Biochemist: The target is a NERD domain-containing protein from Nocardia: MVPQRRPHGHPRWTAINDSAFPHERSGLARIRRALPDVDPWKAWSNFSFATAHGVMYEVDLLITAPNGLYMIELKSWRGDIEVHGGTWVQTTDAGAVIEHADPLQLTTHKSSALARLLRAVGEDVYIRALVCLTNDSVRVVVPAPDRRYVVSVEELMNRLARPTHDARIRMTADRVARVGESLESVGIVPATTHLGGDW

The starting binder is a nanobody, numbered sequentially along its chain: QGQLVESGGGLVQPGGSLRLSCADAGDISFSDYAAWYRQAPGKERELVARIRGSGSIVYADFVKGRFTISRDNAKSTLYLQMNSLKPEDTAMYYCARALRSSRTILDLYWGQGTRVTVSA

Computed backbone of the complex, before any changes:
């Protein structure tokens, strides 16, 4: 299938809100253009959900793909990124050193929380967490095992397209429809702010 | 397979010194990232020190000034000078460099390792 440019949207993509950050919008658009227009592919972007205890989580991107359901945190950092003992350290082009909380661990917590909500409304689904680096100029070193959960935009789409025969994780059209209905049942809302700068 | 070959490991008393070397015997370059990692039995492999193409150097906190990473670009050789060695420094030490797997993410390529044992 030849990728198509869509200035206003994608039939399988539901943007619950727009990102306030230009670099995040650009990264989302790159992924949206690459999203296949066929089952089981669907995406929801820039939404929030509340746990049963009232904790609010913001989600950049959720995608159903042939081999599973993915929650994807987008980072448009620049410079050099390294992971040391669970701390993500950025060295900017100007030489400043910035320490970040581990975005993979944080996304894993969010994905587990959403999976619990979906189970409570009858959808027992596993949600895989990924961190996607959307700025091509960044140079990132992440040692195993976490390396497999940190991807470029190109690697993201290749990873999600890999087929699987494992019925526990395979997304069928029926399962995708139930995921969508369950997201509505848990009451996802537009993301109100996006506090993580991606510089 | 080893275009990266570590040497200089061995048995040493606490407080002693060792100098590890990592030769690039092929046409492999340390253009973006060169590093020493270590792995003790039962533990995960951890960063000891790294040098970037820019010359920027980072040391793990446990180094506390005891180790010095350096490189000789003319010989394509990476070094780790290890002083004031402690029993907890006992590990297999690996040379690593980055190959690009994409525009943004660097995959680590490893040597075979050299054993360092610090015994009381």
């Amino acid at each position: 299938m030849v990728p198509q440019r869509r200035p206003h949207g994608h039939p399988r993509w539901t943007a619950i809100n727009d990102s306030a950050f230009p670099h995040e919008r650009s990264g989302l658009a790159r992924i949206r253009r690459a999203l296949p227009d066929v089952d089981p592919w669907k995406a929801w972007s820039n939404f929030s959900f509340a746990t049963a205890h009232g904790v609010m989580y913001e989600v950049d991107l959720l995608i159903t793909a042939p081999n599973g359901l993915y929650m994807i945190e987008l980072k448009s950092w620049r410079g050099d990124i390294e992971v040391h003992g669970g701390t993500w350290v950025q060295t900017t082009d100007a030489g400043a050193v910035i320490e970040h909380a581990d975005p993979l661990q944080l996304t894993t917590h969010k994905s587990s929380a959403l999976a619990r909500l979906l189970r409570a409304v009858g959808e027992d689904v596993y949600i895989r967490a990924l961190v996607c680096l959307t700025n091509d100029s960044v140079r990132v070193v992440v040692p195993a095992p976490d390396r497999r959960y940190v991807v470029s935009v190109e690697e993201l789409m290749n990873r999600l397209a890999r087929p699987t025969h494992d019925a526990r994780i395979r997304m069928t059209a029926d399962r995708v429809a139930r995921v969508g209905e369950s997201l509505e049942s848990v009451g996802i809302v537009p993301a109100t702010t996006h506090l993580g700068g991606d510089w | 397979q080893g275009q990266l070959v570590e040497s200089g490991g061995g048995l040493v008393q606490p407080g002693g010194s060792l100098r590890l070397s990592c030769a690039d015997a092929g046409d492999i370059s340390f253009s973006d990232y060169a590093a020493w990692y270590r792995q003790a039995p039962g533990k995960e492999r951890e960063l000891v020190a790294r040098i970037r193409g820019s010359g920027s150097i980072v040391y793990a906190d446990f180094v506390k000034g005891r180790f010095t990473i350096s490189r000789d670009n003319a010989k394509s050789t990476l070094y780790l000078q290890m002083n004031s060695l402690k029993p907890e420094d006992t590990a297999m030490y690996y040379c690593a460099r980055a190959l690009r797997s994409s525009r943004t993410i660097l995959d680590l390529y490893w040597g075979q390792g050299t054993r360092v044992t610090v015994s009381a």

Structural biologist: All structures and binding effects here are model predictions, so experiments might show something different.

Biochemist: The first mutant combines R52A and T104S. Binder R52, in CDR2, forms salt bridges with target D80 and E82, while T104, in CDR3, rests on target V138 and pairs its backbone with V140. What do these changes do to binding?

Structural biologist: Predicted binding becomes weaker, so the start remains the running best. The mutant cannot be placed reliably on the target. Losing the salt bridges may matter, but the two changes cannot be judged separately.

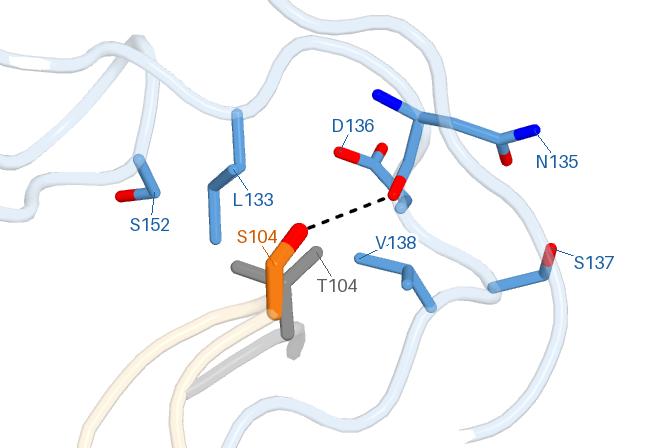
T104S, with the old side chain gray, the new one orange, and target residues including D136 and V138 blue. The close-ups each come from a single predicted structure, whose polar contacts are dashed; the text follows the consensus of the predictions, so the two can differ.

Biochemist: Binder S102, in CDR3, has no consistent target contact. Might S102I be expected to bind differently?

Structural biologist: Yes, poorer binding is expected. No dependable binding arrangement emerges, and the serine's contacts don't explain why.

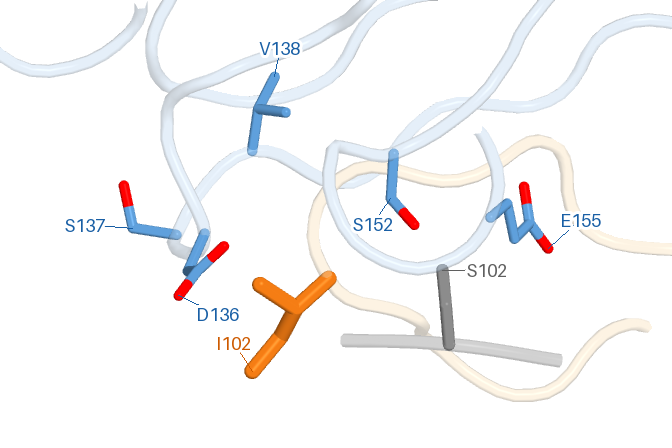
S102I laid onto the earlier design's pose, with target D136, S137 and V138.

Biochemist: Binder Y33, in CDR1, lies against target V141, and I105, in CDR3, nestles among target L133, R147, V150 and V151. Is Y33W with I105L better, worse or equivalent?

Structural biologist: A worse binder, by prediction, with an uncertain position on the target. Tryptophan's bulk or leucine's different branching could spoil the fit.

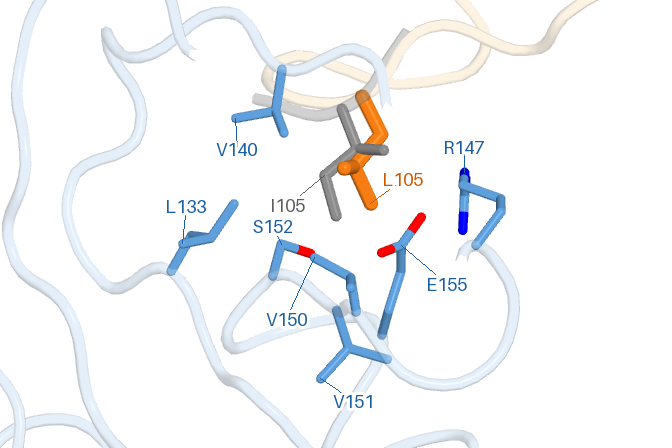
I105L, with target L133, R147, V150 and V151.

Biochemist: Binder V58, in CDR2, just grazes target H84. Does V58K gain or lose affinity against the running best?

Structural biologist: Neither; computed affinity is about the same, and valine stays. The lysine only brushes target E82 and H84, while binder R50, R52 and L106 lose their packing against target E82, D80 and V141, respectively. It forms no salt bridge, so the added charge probably offers little.

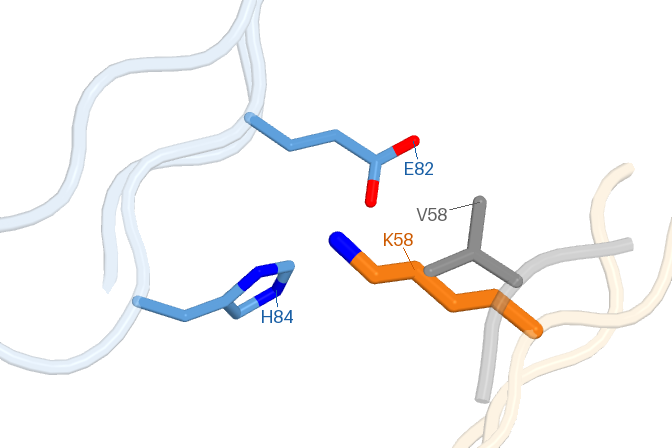
V58K, with target E82 and H84.

Biochemist: Next come I105M and D107Y in CDR3. Binder I105 occupies that largely hydrophobic patch, and D107 forms a salt bridge with target R147. Would you keep or drop this mutant?

Structural biologist: Drop it; modelled binding suffers. There is no trustworthy complex to inspect. Flexible methionine might fill the patch less well, or tyrosine might be too large.

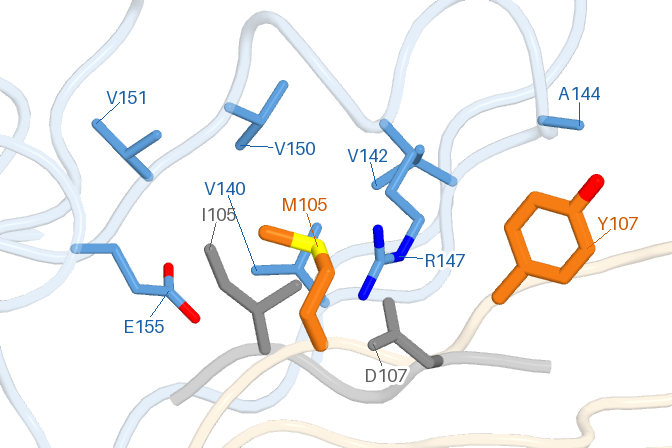
I105M and D107Y, with target V142, A144, R147 and V150.

Biochemist: I105Y alone replaces the isoleucine lying against target L133, R147, V150 and V151. How would you summarise its effect?

Structural biologist: Reduced predicted binding, with no convincing placement. Leucine, methionine and tyrosine all appear in poorer mutants, suggesting that the patch suits isoleucine's shape, though only tyrosine is tested alone.

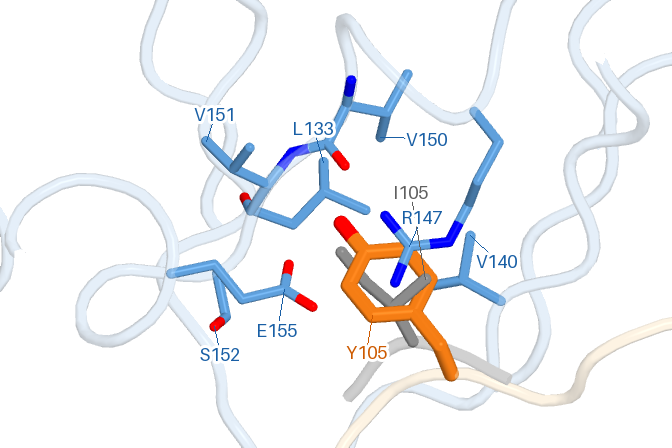
I105Y, with target L133, R147, V150 and V151.

Biochemist: D107T replaces the binder aspartate that pairs with target R147. What consequence does that have?

Structural biologist: Predicted binding becomes much stronger, making this the running best. Threonine sits against target A144 and R147. Binder I105 now reaches target V142, binder L106 gains a backbone hydrogen bond with that same valine, and binder Y33 hydrogen-bonds to target E82. A small, neutral side chain apparently lets CDR3 settle along the target strand, outweighing the lost salt bridge.

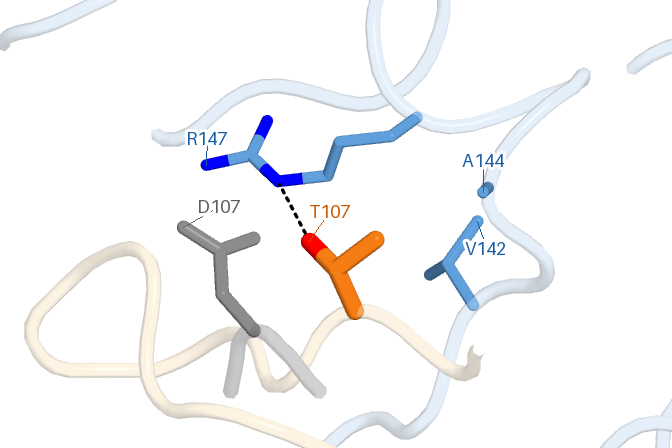
D107T, with target V142, A144 and R147.

Biochemist: With D107T carried forward, binder S101 in CDR3 hydrogen-bonds to target R147. Might S101A bind differently?

Structural biologist: Yes, it is expected to bind more poorly. Alanine still touches target R147, but it lacks the hydroxyl, and simple contact seems not to replace the hydrogen bond.

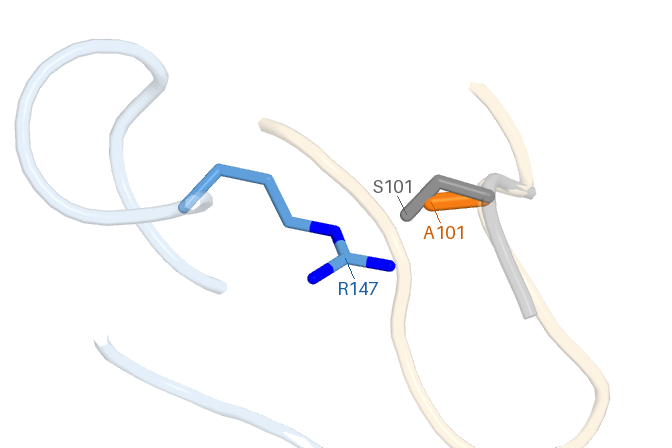
S101A, with target R147.

Biochemist: Evaluate S101M, which swaps that hydrogen-bonding serine for a long, nonpolar residue: better, worse or equivalent?

Structural biologist: A far worse binder in the predictions. Methionine makes no lasting target contact, so it seems to give up the bond with nothing in return.

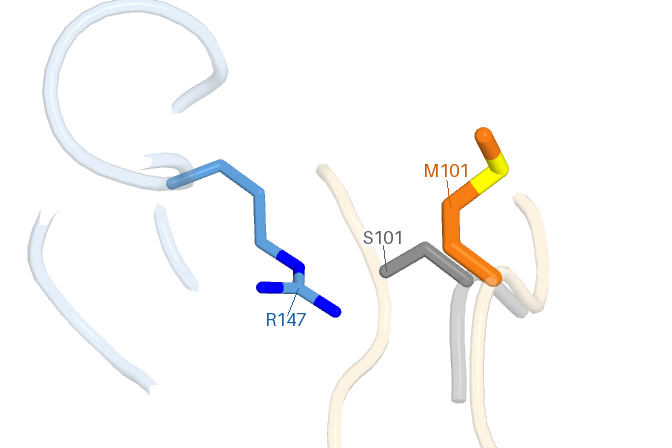
S101M, with target R147.

Biochemist: S101E puts a negative charge where the serine bonds to target R147. Does it gain or lose affinity?

Structural biologist: It loses predicted affinity. Glutamate leans on the arginine without forming a salt bridge. Binder R52 gains packing against target E82, but binder I105 loses target V142, and binder R100 approaches the similarly charged target R139. Glutamate may be too long to reproduce serine's bonding geometry.

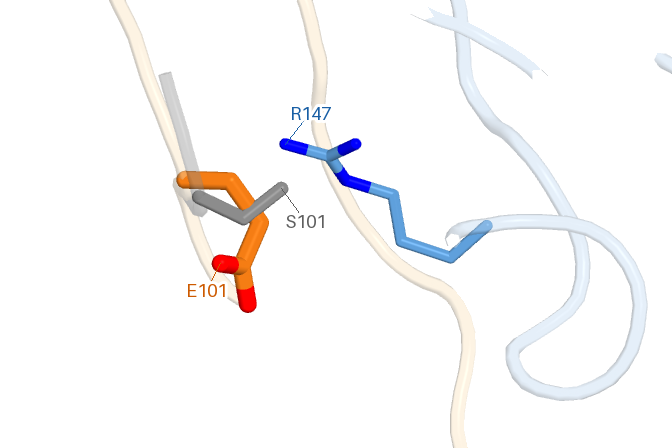
S101E, with target R147.

Biochemist: S101Y replaces the same partner of target R147 with a ring bearing a hydroxyl. Keep it or drop it?

Structural biologist: Drop it; computed binding suffers. Tyrosine finds no stable contact, suggesting that a hydroxyl helps only at the proper reach.

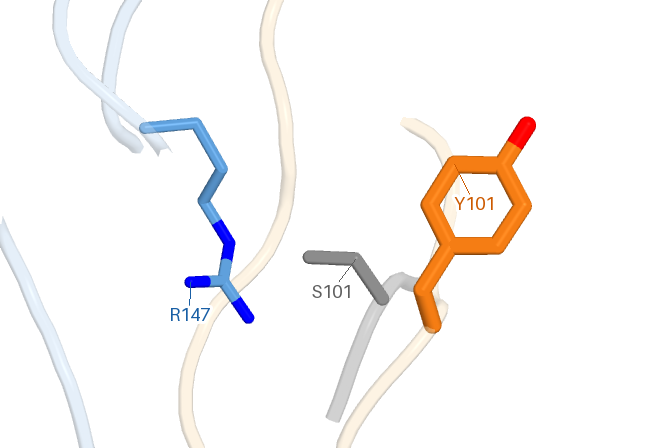
S101Y, with target R147.

Biochemist: Now take R52F with L106Q. Binder R52 forms salt bridges with target D80 and E82. Binder L106, in CDR3, touches target V141 and makes backbone hydrogen bonds with V140 and V142. What is the effect, in brief?

Structural biologist: Greatly reduced binding is predicted. Phenylalanine lies against target D80, R139 and V141 without the salt bridges, while glutamine retains leucine's contacts. Binder I105 loses target V142, and binder L108 and Y109 lose their backbone bond and packing, respectively, with target A144. The missing charge is a plausible cause, but glutamine could also unsettle the loop.

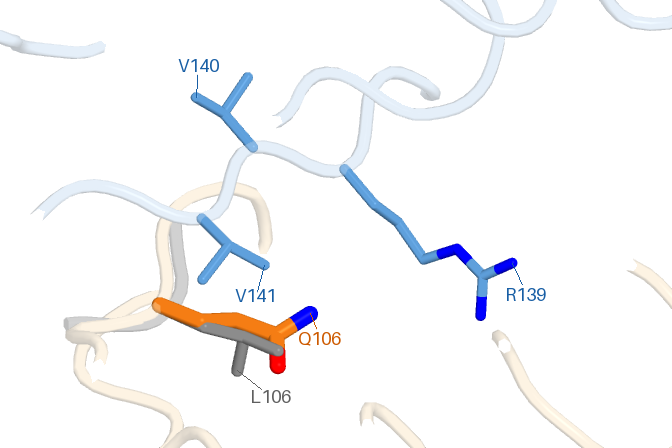
L106Q, with target R139, V140 and V141.

Biochemist: In CDR3 of the running best, R100 has no persistent target contact, while T104 touches target D136 and V138 and pairs its backbone with V140. What follows from R100P with T104V?

Structural biologist: Modelled binding becomes stronger, and both changes join D107T in the running best. Proline has no regular contact either, valine keeps threonine's contacts, and binder R52 now sits near the positive target R139, so contacts don't explain the gain. Proline might stiffen the loop, or valine might favor its extended shape, but neither change is tested alone.

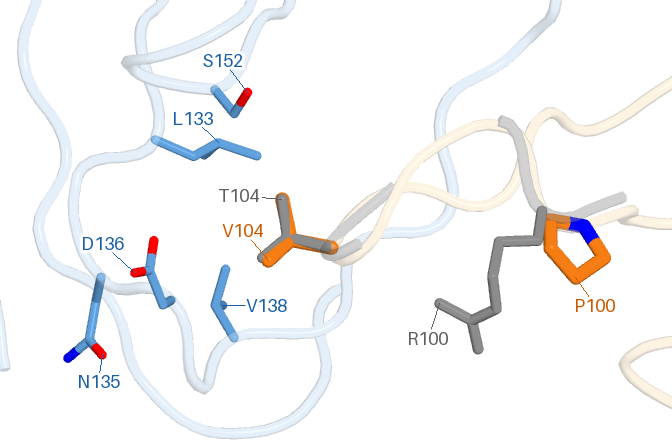
T104V and R100P, with target N135, D136 and V138.

Biochemist: Binder S101 now holds target R147 through hydrogen bonds involving both side chain and backbone. Might S101Q shift binding either way?

Structural biologist: Yes, much poorer binding is expected. Glutamine scarcely meets target R147, and binder Y33 loses its hydrogen bond to target E82. Like the other replacements, it apparently cannot reproduce serine's short polar link.

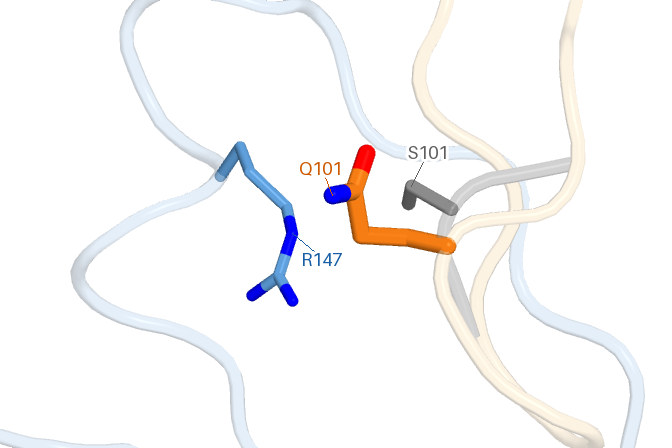
S101Q, with target R147.

Biochemist: Binder T107 rests against target A144 and R147. Is T107I better, worse or equivalent?

Structural biologist: Worse, as modelled. Isoleucine keeps both contacts, but binder S101 trades its backbone bond to target R147 for packing, binder I105 loses target V142, and binder L108 loses its backbone bond to target A144. The extra bulk probably nudges CDR3 out of position.

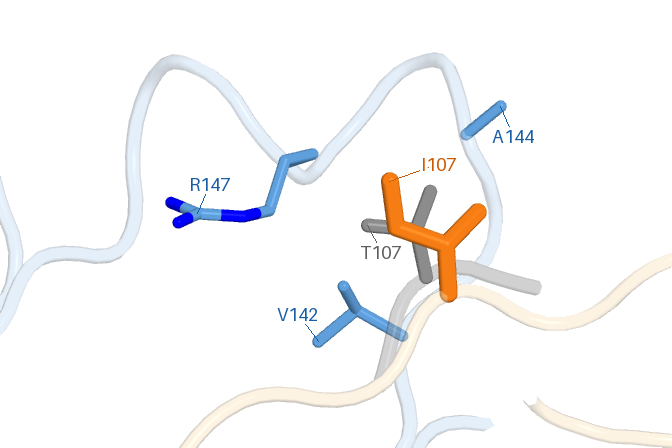
T107I, with target V142, A144 and R147.

Biochemist: Which design is best overall?

Structural biologist: The one carrying R100P, T104V and D107T, which has a confidently modelled interface and is predicted to bind far better than the start: QGQLVESGGGLVQPGGSLRLSCADAGDISFSDYAAWYRQAPGKERELVARIRGSGSIVYADFVKGRFTISRDNAKSTLYLQMNSLKPEDTAMYYCARALPSSRVILTLYWGQGTRVTVSA

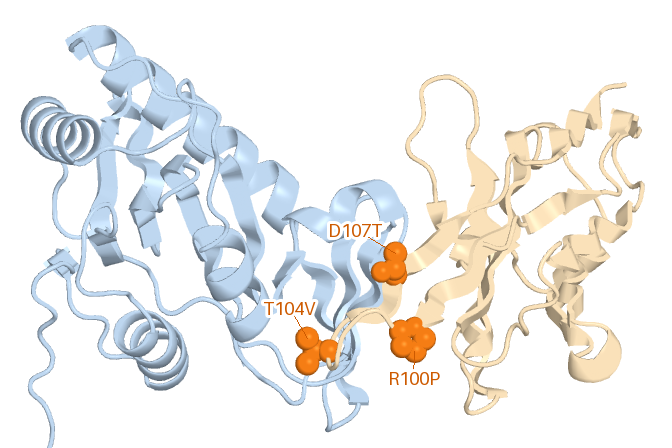
The final complex, with the target pale blue, the binder pale orange, and the R100P, T104V and D107T side chains as orange spheres.

Biochemist: What does this target want from a binder?

Structural biologist: The predictions favor a CDR3 running along the target strand, with binder V104, L106 and L108 making backbone hydrogen bonds across target V140, V142 and A144. They favor isoleucine at binder position 105 for the hydrophobic patch, compact neutral threonine at 107, and serine at 101 to bond with target R147. Proline at 100 and valine at 104 are supported only as a pair.

Alongside the loop, binder Y33, R50 and R52 meet the acidic target E82 with a hydroxyl and positive charges, which look worth keeping, although none is changed alone. The predictions argue against replacing binder S101, putting isoleucine at 102, reshaping I105 or adding bulk at 107.